The binder covers a largely helical face of a bacterial type-4 uracil-DNA glycosylase, where hydrophobic and charged side chains lie together, bordered by loops and short stretches of strand. The binder is a nanobody, numbered sequentially along its chain rather than by an antibody scheme. Every structure and binding outcome here is computed, and none is measured.

Target sequence: MYTREELMEIVSERVKKCTACPLHLNRTNVVVGEGNLDTRIVFVGEGPGEEEDKTGRPFVGRAGMLLTELLRESGIRREDVYICNVVKCRPPNNRTPTPEEQAACGHFLLAQIEIINPDVIVALGATALSFFVDGKKVSITKVRGNPIDWLGGKKVIPTFHPSYLLRNRSNELRRIVLEDIEKAKSFIKKEG

Starting nanobody: QVKLQESGGGLVQPGGSLRLSCASSVPVIKFLRLGWYRQAPGKQRELVAGIVDPELLFYADSVKGRFTISRDDAKNTVFLQMNSLTTEDTAVYYCNAFRHVGGRLQHYWGQGTQVTVSS

The predicted pose of the binder on its target:
Amino acid sequence: MYTREELMEIVSERVKKCTACPLHLNRTNVVVGEGNLDTRIVFVGEGPGEEEDKTGRPFVGRAGMLLTELLRESGIRREDVYICNVVKCRPPNNRTPTPEEQAACGHFLLAQIEIINPDVIVALGATALSFFVDGKKVSITKVRGNPIDWLGGKKVIPTFHPSYLLRNRSNELRRIVLEDIEKAKSFIKKEG
Amino acid sequence: QVKLQESGGGLVQPGGSLRLSCASSVPVIKFLRLGWYRQAPGKQRELVAGIVDPELLFYADSVKGRFTISRDDAKNTVFLQMNSLTTEDTAVYYCNAFRHVGGRLQHYWGQGTQVTVSS
Repeated sequence: MYTREELMEIVSERVKKCTACPLHLNRTNVVVGEGNLDTRIVFVGEGPGEEEDKTGRPFVGRAGMLLTELLRESGIRREDVYICNVVKCRPPNNRTPTPEEQAACGHFLLAQIEIINPDVIVALGATALSFFVDGKKVSITKVRGNPIDWLGGKKVIPTFHPSYLLRNRSNELRRIVLEDIEKAKSFIKKEG
Repeated sequence: QVKLQESGGGLVQPGGSLRLSCASSVPVIKFLRLGWYRQAPGKQRELVAGIVDPELLFYADSVKGRFTISRDDAKNTVFLQMNSLTTEDTAVYYCNAFRHVGGRLQHYWGQGTQVTVSS
């Protein structure tokens, strides 16, 4: 019987060797995810940027630092949750991954979610949201904060990607994301 | 069209065992992941177990050590061996599979098989 840590290491080794889509051609490091595998809440973004590609860690560039700050303001230590992305390899020039690239990589995200088995998932931005709505195009601005029922009785809370807040600095957008995170925390099941 | 058909459900006493089968109309090697979910009355469908291959198996905490998932590629079948059953295991059990088709990720569900654990 493998532990969650051992299972995630198997996933990590497979991601490192993956060539299922063109994104592998320009990566420096894969970015599998990081954090607490026993957590009840998982944060899912789009994919690695420049700093993530260099380090192999998710959300460590400017958007990642903002996410870490938002988590802290919500009373969440970054090390107490799990953070990952839909695609595990950096797209060239930080472009949005294509639907085909997302689909080719998405089974790793499904495995990670099933290994961790959280109560709630925060989808950071439209690409992450798209994974949880079967590739449908849904406006993030219209649905953010509204819980989505997902596979296995899980809730998905869509919110803005931190990079959008970097481009559109406002106290209002910051407050909205904090409210969405608080909504997600409300779906964490209490231990019996 | 992909079809998944569960079998092996039934009535069993607490402490008993059942083996569920899920027959696939396509080779099981074509799926990225096969699994079992269950839904008890008044509850949402929950993950029970999943299998990618013999090295990558995962289980809900509530069934670890009691349930074993396996697959037989020659028979195009996935199994769930359920031991030490309790009344908490009473549910409809669904086979689920995940496949990459035409540049899309698609899920497939069986119709379900009832498992009832009662003295």

Each variant is built on and compared with the incumbent, the best design so far. Swaps always refer to binder residues.

If Leu56Tyr+Arg104Tyr is introduced, binding is predicted to be severely impaired. Leu56 in CDR2 sits against target Ile10, Val11 and Arg14, while Arg104 in CDR3 only grazes target Ala103 and Asp134. The variant yields no reliable pose. Tyrosine may be too bulky at 56, but the swaps cannot be separated.

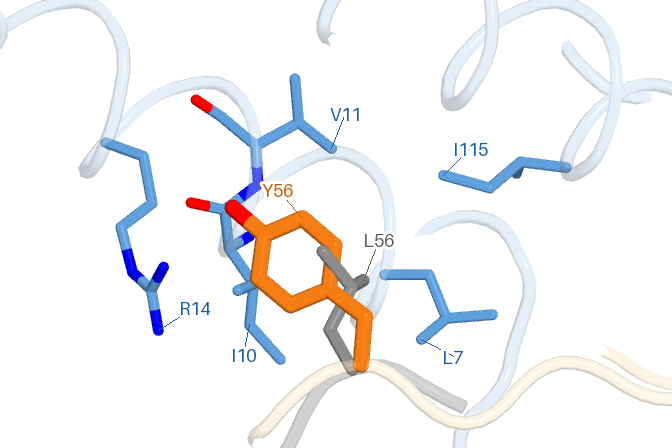
Leu56Tyr beside target Leu7, Ile10, Val11 and Arg14, with the old side chain gray, the new one orange and target residues blue. Only one of the repeated predictions is pictured each time, with dashes for its possible hydrogen bonds; the text counts only contacts that most of the models share.

Under His107Phe, predicted affinity moves upward. The CDR3 histidine touches target Leu151, whereas phenylalanine reaches both Leu110 and Leu151, and binder Leu105 gains target Phe131. A nonpolar ring plausibly suits the space between the leucines. This variant becomes the incumbent.

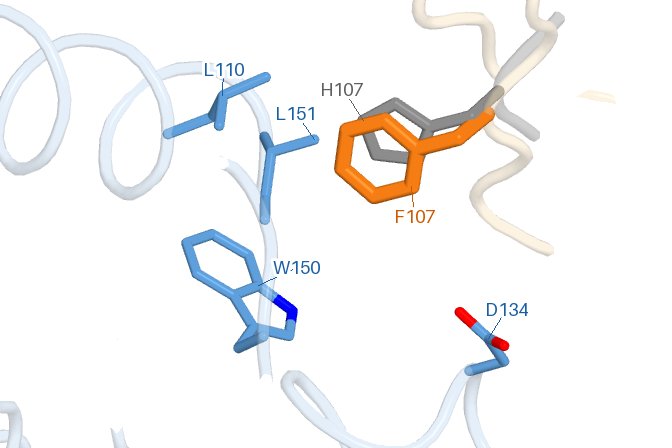
His107Phe near target Leu110, Trp150 and Leu151.

The Phe98Tyr+Leu105His variant's modelled engagement with the target intensifies. In CDR3, Tyr98 keeps target His107 and Leu110, while His105 keeps Ala103 and Phe131 and adds Asp134; both give up Gly106. Binder Arg104 now hydrogen-bonds to the target Asp134 backbone and meets Gly135, despite the like charge of nearby Lys136. More polar side chains may suit this edge, though neither swap can be credited alone. Both are carried into the new incumbent.

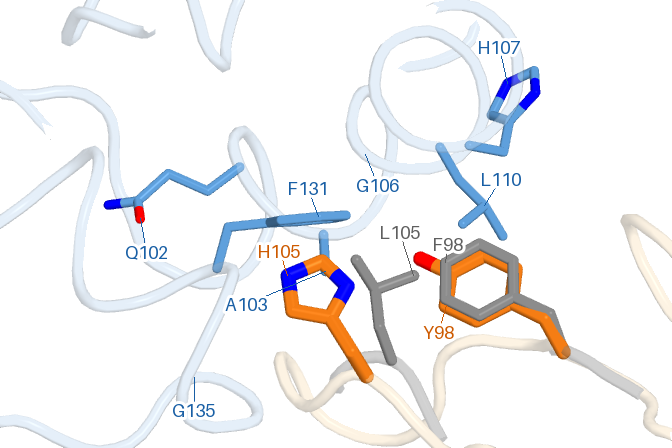
Phe98Tyr+Leu105His among target Ala103, Gly106, His107, Leu110 and Phe131.

Following Tyr59Leu, predicted binding is essentially unaltered. Either side chain at this CDR2 position rests against target Met1, so the ring appears dispensable. The incumbent stays.

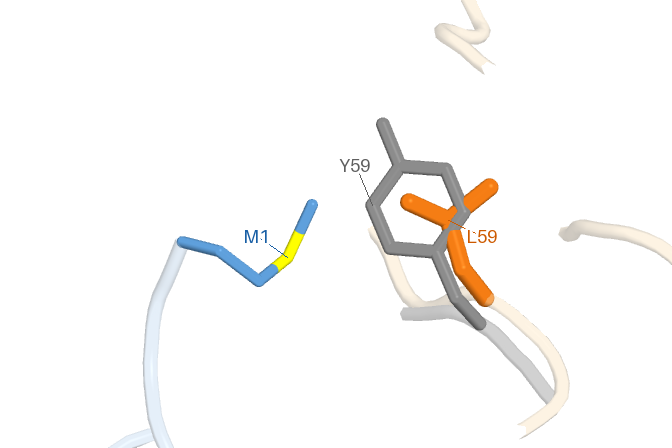
Tyr59Leu beside target Met1.

With Tyr59Phe, computed binding holds steady. Removing the hydroxyl preserves the contact with target Met1, and binder Lys64 approaches the like-charged target Arg4 without evident cost. The swap is not kept.

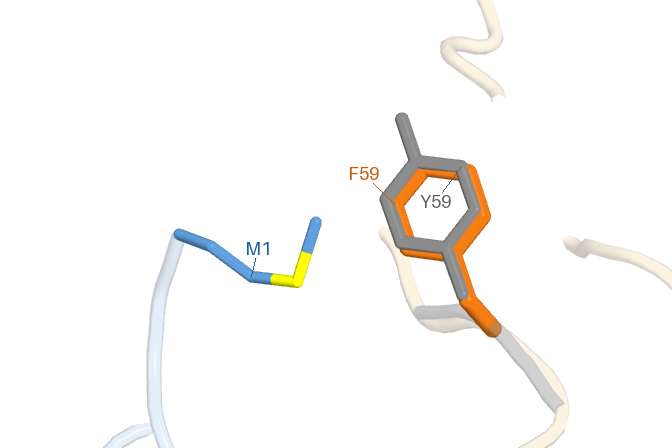
Tyr59Phe beside target Met1.

Versus the incumbent, Gly103Asn is predicted to be an about equally good binder. The CDR3 glycine only brushes target Pro99, Glu100 and Ala103. Asparagine settles against the first two, while binder Arg104 loses target Gly135. The added contact brings no net benefit, and glycine stays.

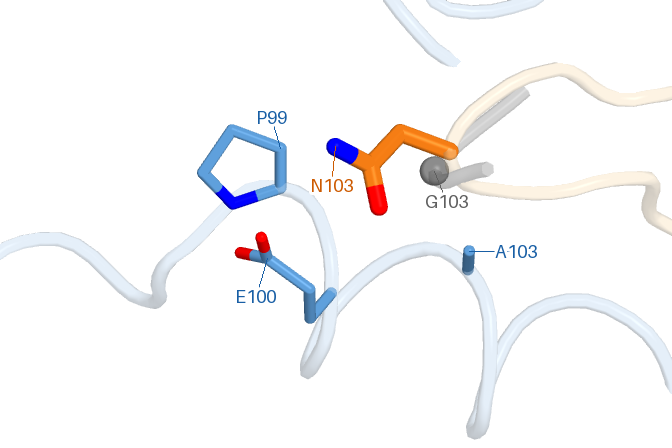
Gly103Asn near target Pro99, Glu100 and Ala103.

If Asp53Gly+Phe107Thr is introduced, the predicted verdict is severe impairment. The swaps remove a CDR2 salt bridge to target Arg14 and the ring between target Leu110 and Leu151. No dependable pose emerges, and either loss could be responsible.

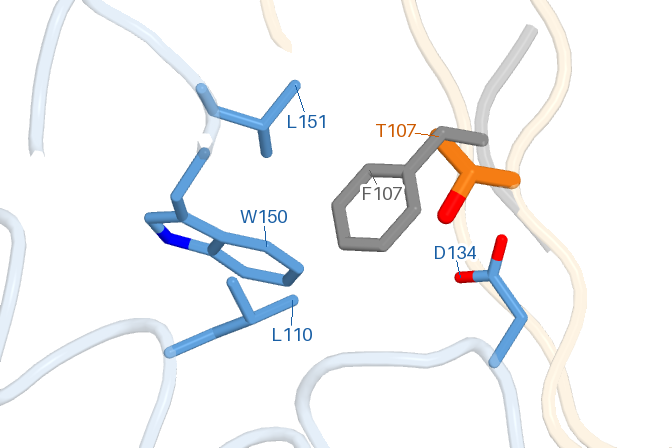
Phe107Thr near target Leu110, Trp150 and Leu151.

Under Phe107Leu, predicted affinity drops sharply. Leucine holds target Leu151 but not Leu110. Other contacts shift too: binder Arg33 loses target Leu110, Leu56 loses Leu7 and Arg14, and Tyr98 gains a hydrogen bond to the target Ala103 backbone. Hydrophobicity alone seems insufficient at 107, where a flat ring may fit better.

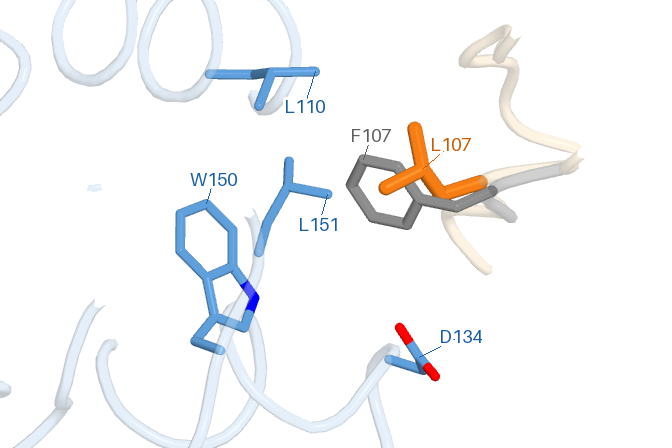
Phe107Leu near target Leu110, Trp150 and Leu151.

The Phe58Tyr variant's modelled engagement remains steady. This CDR2 ring lies against target Glu114 and Ile115, and tyrosine adds Ala111 and a hydrogen bond to Glu114. Meanwhile binder Leu56 loses target Leu7 and Arg14, and Trp109 loses Leu151. Gains and losses may cancel, and the incumbent stands.

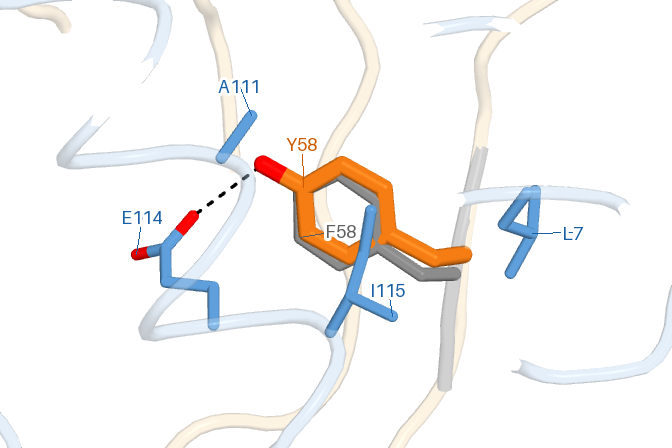
Phe58Tyr beside target Leu7, Ala111, Glu114 and Ile115.

Following Leu57Glu+Gly103Arg, predicted binding is about the same. Position 57 in CDR2 hardly meets target Leu7 with either side chain, and Arg103 leans on target Pro99 without forming a salt bridge to Glu100. Both positions appear peripheral enough to accept a charge. Neither swap is kept.

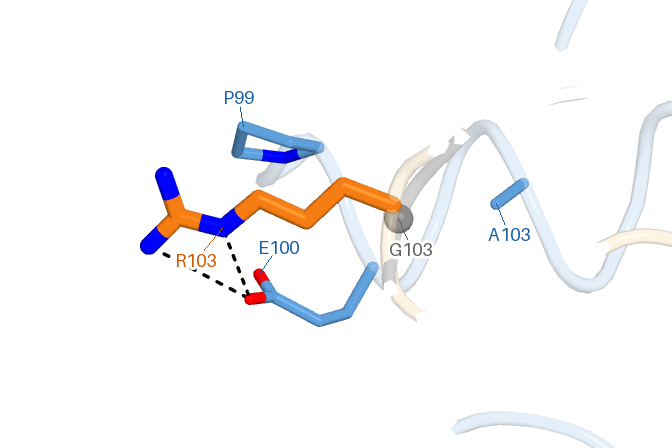
Gly103Arg near target Pro99, Glu100 and Ala103.

With Leu56Glu, computed binding deteriorates greatly. The incumbent's leucine nestles among target Leu7, Ile10, Val11 and Arg14, and the variant has no credible pose. Although Arg14 offers an opposite charge, placing a carboxylate against this mostly nonpolar patch is probably too costly.

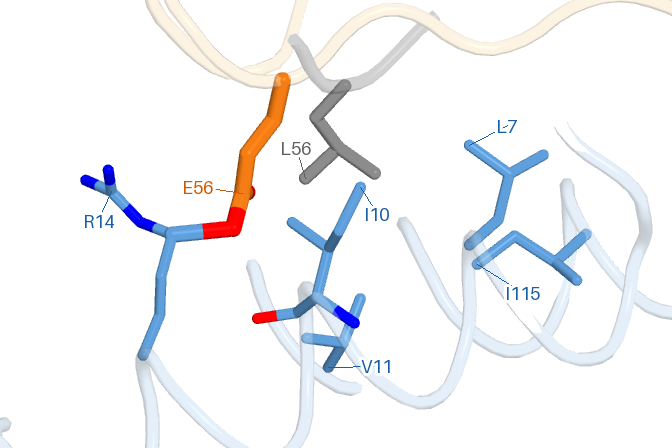
Leu56Glu among target Leu7, Ile10, Val11 and Arg14.

Versus the incumbent, Asp53Thr+Arg104Leu is expected to bind about equally well. Thr53 scarcely reaches target Arg14, and the salt bridges to it from binder positions 53 and 55 both disappear. Leu104 keeps target Gly135 and no longer puts a positive charge near Lys136, while the hydrogen bond to the Asp134 backbone passes to binder His105. The salt bridges therefore look dispensable, unless the second swap compensates. The incumbent stays.

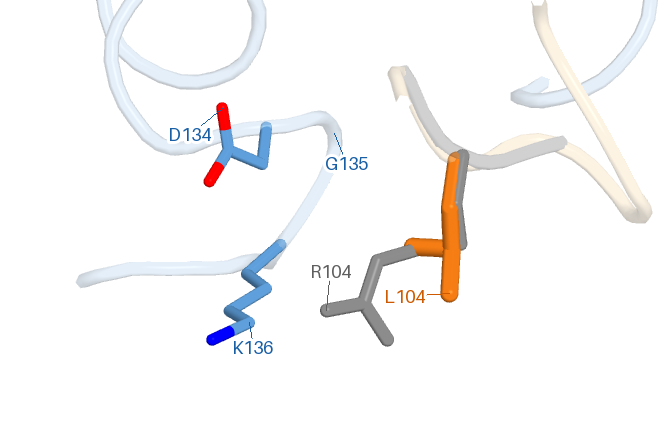
Arg104Leu near target Asp134, Gly135 and Lys136.

If Asp53Met is introduced, binding is predicted to suffer heavily. Methionine trades the salt bridge for contacts with target Val11, Arg14 and Phe108 and a backbone hydrogen bond with Arg14, while binder Leu56 loses Val11 and Arg14. Since threonine is tolerated in the preceding pair, the long nonpolar chain displacing Leu56 seems a likelier cause than the missing charge.

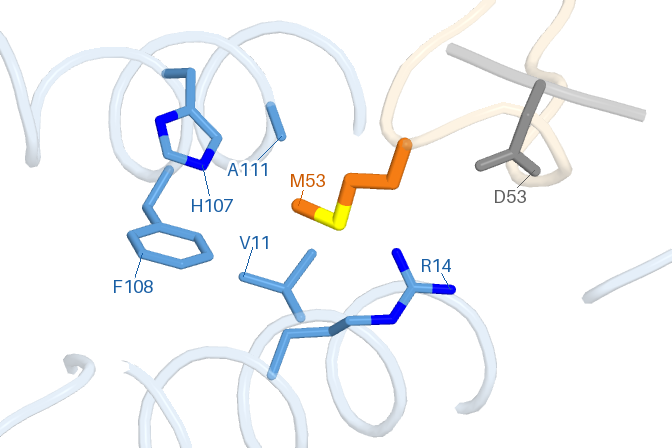
Asp53Met near target Val11, Arg14 and Phe108, with the old binder laid onto the new pose.

Under Arg33Tyr, predicted affinity moves downward. Both side chains at this CDR1 position lie against target Leu110 and Glu114, but only arginine forms a salt bridge with Glu114. Binder Gln44, Arg104 and His105 also lose target contacts. The lost charge pairing is a plausible cause.

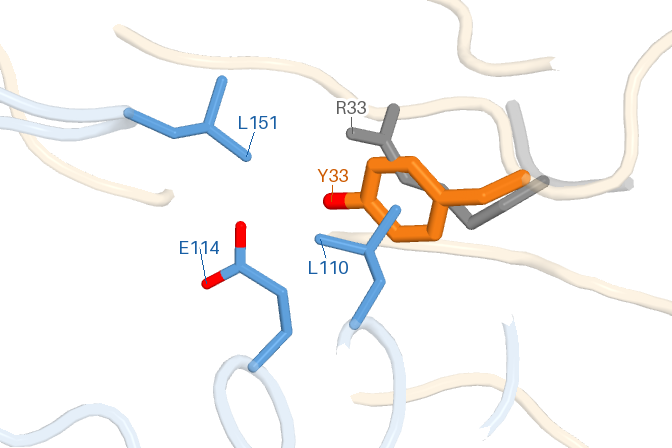
Arg33Tyr beside target Leu110, Glu114 and Leu151.

The Asp53Glu+Phe58Tyr variant's modelled engagement remains steady. Glutamate preserves the salt bridge to target Arg14, and Tyr58 again hydrogen-bonds to target Glu114 as binder Leu56 loses Leu7 and Arg14. The result resembles Phe58Tyr alone, suggesting that a longer side chain is acceptable at 53 if acidic. Neither swap is carried forward.

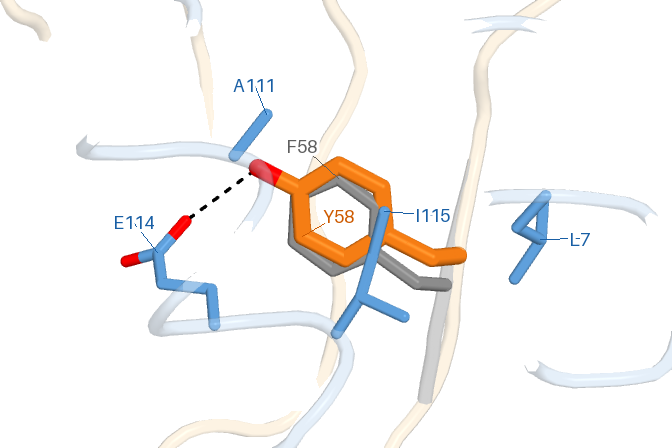
Phe58Tyr beside target Leu7, Ala111, Glu114 and Ile115.

Following Leu57Ala+Phe107His, predicted binding is essentially unaltered. Ala57 stays at the margin of target Leu7, and the restored binder His107 now reaches both target Leu110 and Leu151, while His105 gains a backbone hydrogen bond with target Asp134. Phenylalanine's earlier advantage thus seems to depend on context, with either ring able to span the leucines here. The incumbent stands.

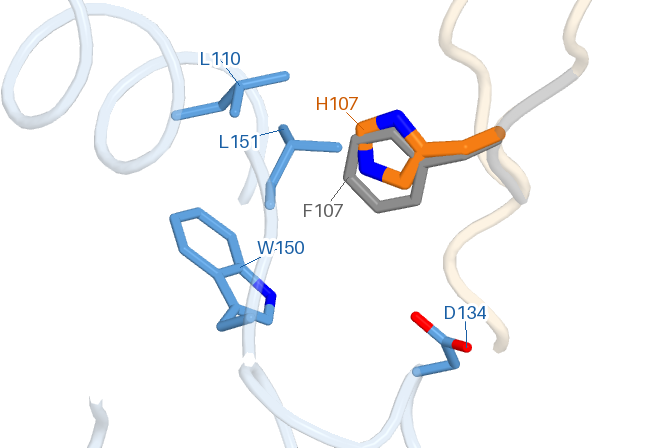
Phe107His near target Leu110, Trp150 and Leu151.

With Arg33Lys+Phe107Leu, computed binding deteriorates greatly. Lysine retains target Leu110 and the salt bridge to Glu114, but Leu107 again misses Leu110, and binder Arg45 loses its backbone hydrogen bond with target Gly153. Phe107Leu alone produces a large drop, so the effect of lysine remains unknown.

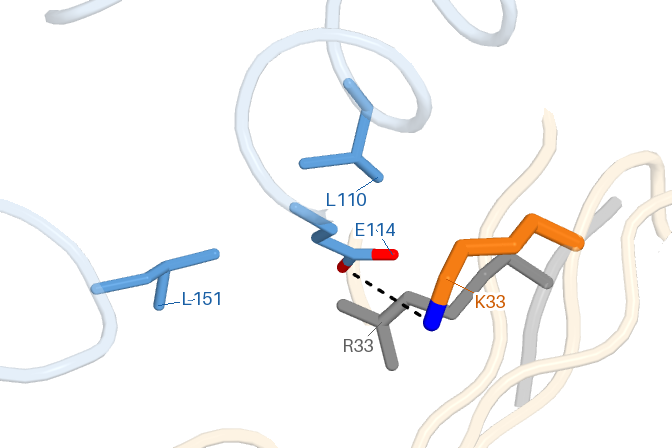
Arg33Lys beside target Leu110, Glu114 and Leu151.

Versus the incumbent, Leu57Ile+Tyr98Leu is predicted to be a far weaker binder. Ile57 remains marginal to target Leu7, whereas Leu98 keeps target Leu110 but loses target His107. Binder Arg33 also loses Leu110, and Leu56 loses Ile10. Given the tolerance of 57 in other pairs, the missing ring at 98 is the likelier cause, though it is not tested alone.

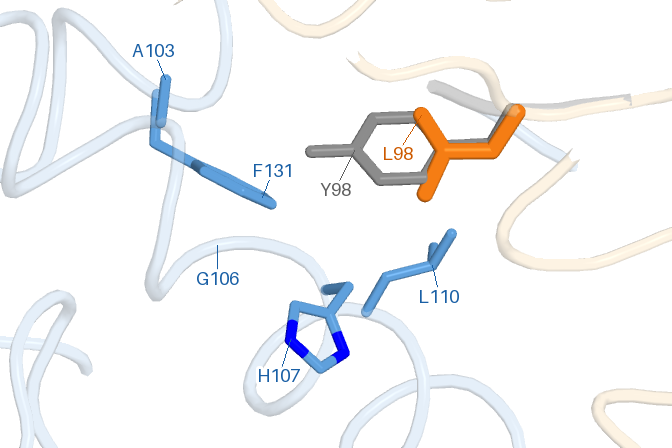
Tyr98Leu among target Ala103, Gly106, His107, Leu110 and Phe131.

The best design overall carries Phe98Tyr+Leu105His+His107Phe, all in CDR3. It is predicted to bind far better than the starting nanobody, with a confidently modelled interface.

Final sequence: QVKLQESGGGLVQPGGSLRLSCASSVPVIKFLRLGWYRQAPGKQRELVAGIVDPELLFYADSVKGRFTISRDDAKNTVFLQMNSLTTEDTAVYYCNAYRHVGGRHQFYWGQGTQVTVSS

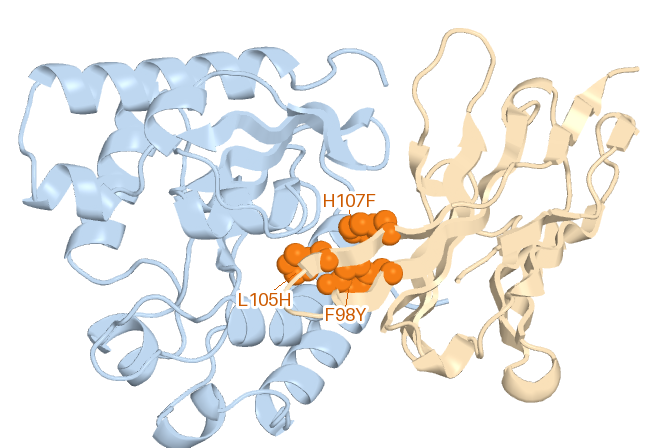
The final complex, with the target pale blue, the binder pale orange and the side chains that differ from the start as orange spheres.

The predictions favor a binder that places rings around target Leu110: phenylalanine, or in some contexts histidine, at 107 reaching across to Leu151, and an aromatic residue at 98 against target His107. Tyr98 does best together with His105, which meets target Phe131 and Asp134. The models also favor leucine at 56 against target Leu7, Ile10 and Val11, arginine at 33 paired with target Glu114, and phenylalanine or tyrosine at 58 beside target Ile115. Framework Tyr37, Arg45 and Trp109 contact the target's Leu151 to Gly153 stretch, although their importance is untested.

Position 53, facing target Arg14, appears to accept an acid or threonine, and positions 57, 59 and 103 tolerate change without predicted gain. The predictions disfavor leucine at 107 and probably at 98, glutamate and possibly tyrosine at 56, methionine at 53, and tyrosine in place of the charge at 33.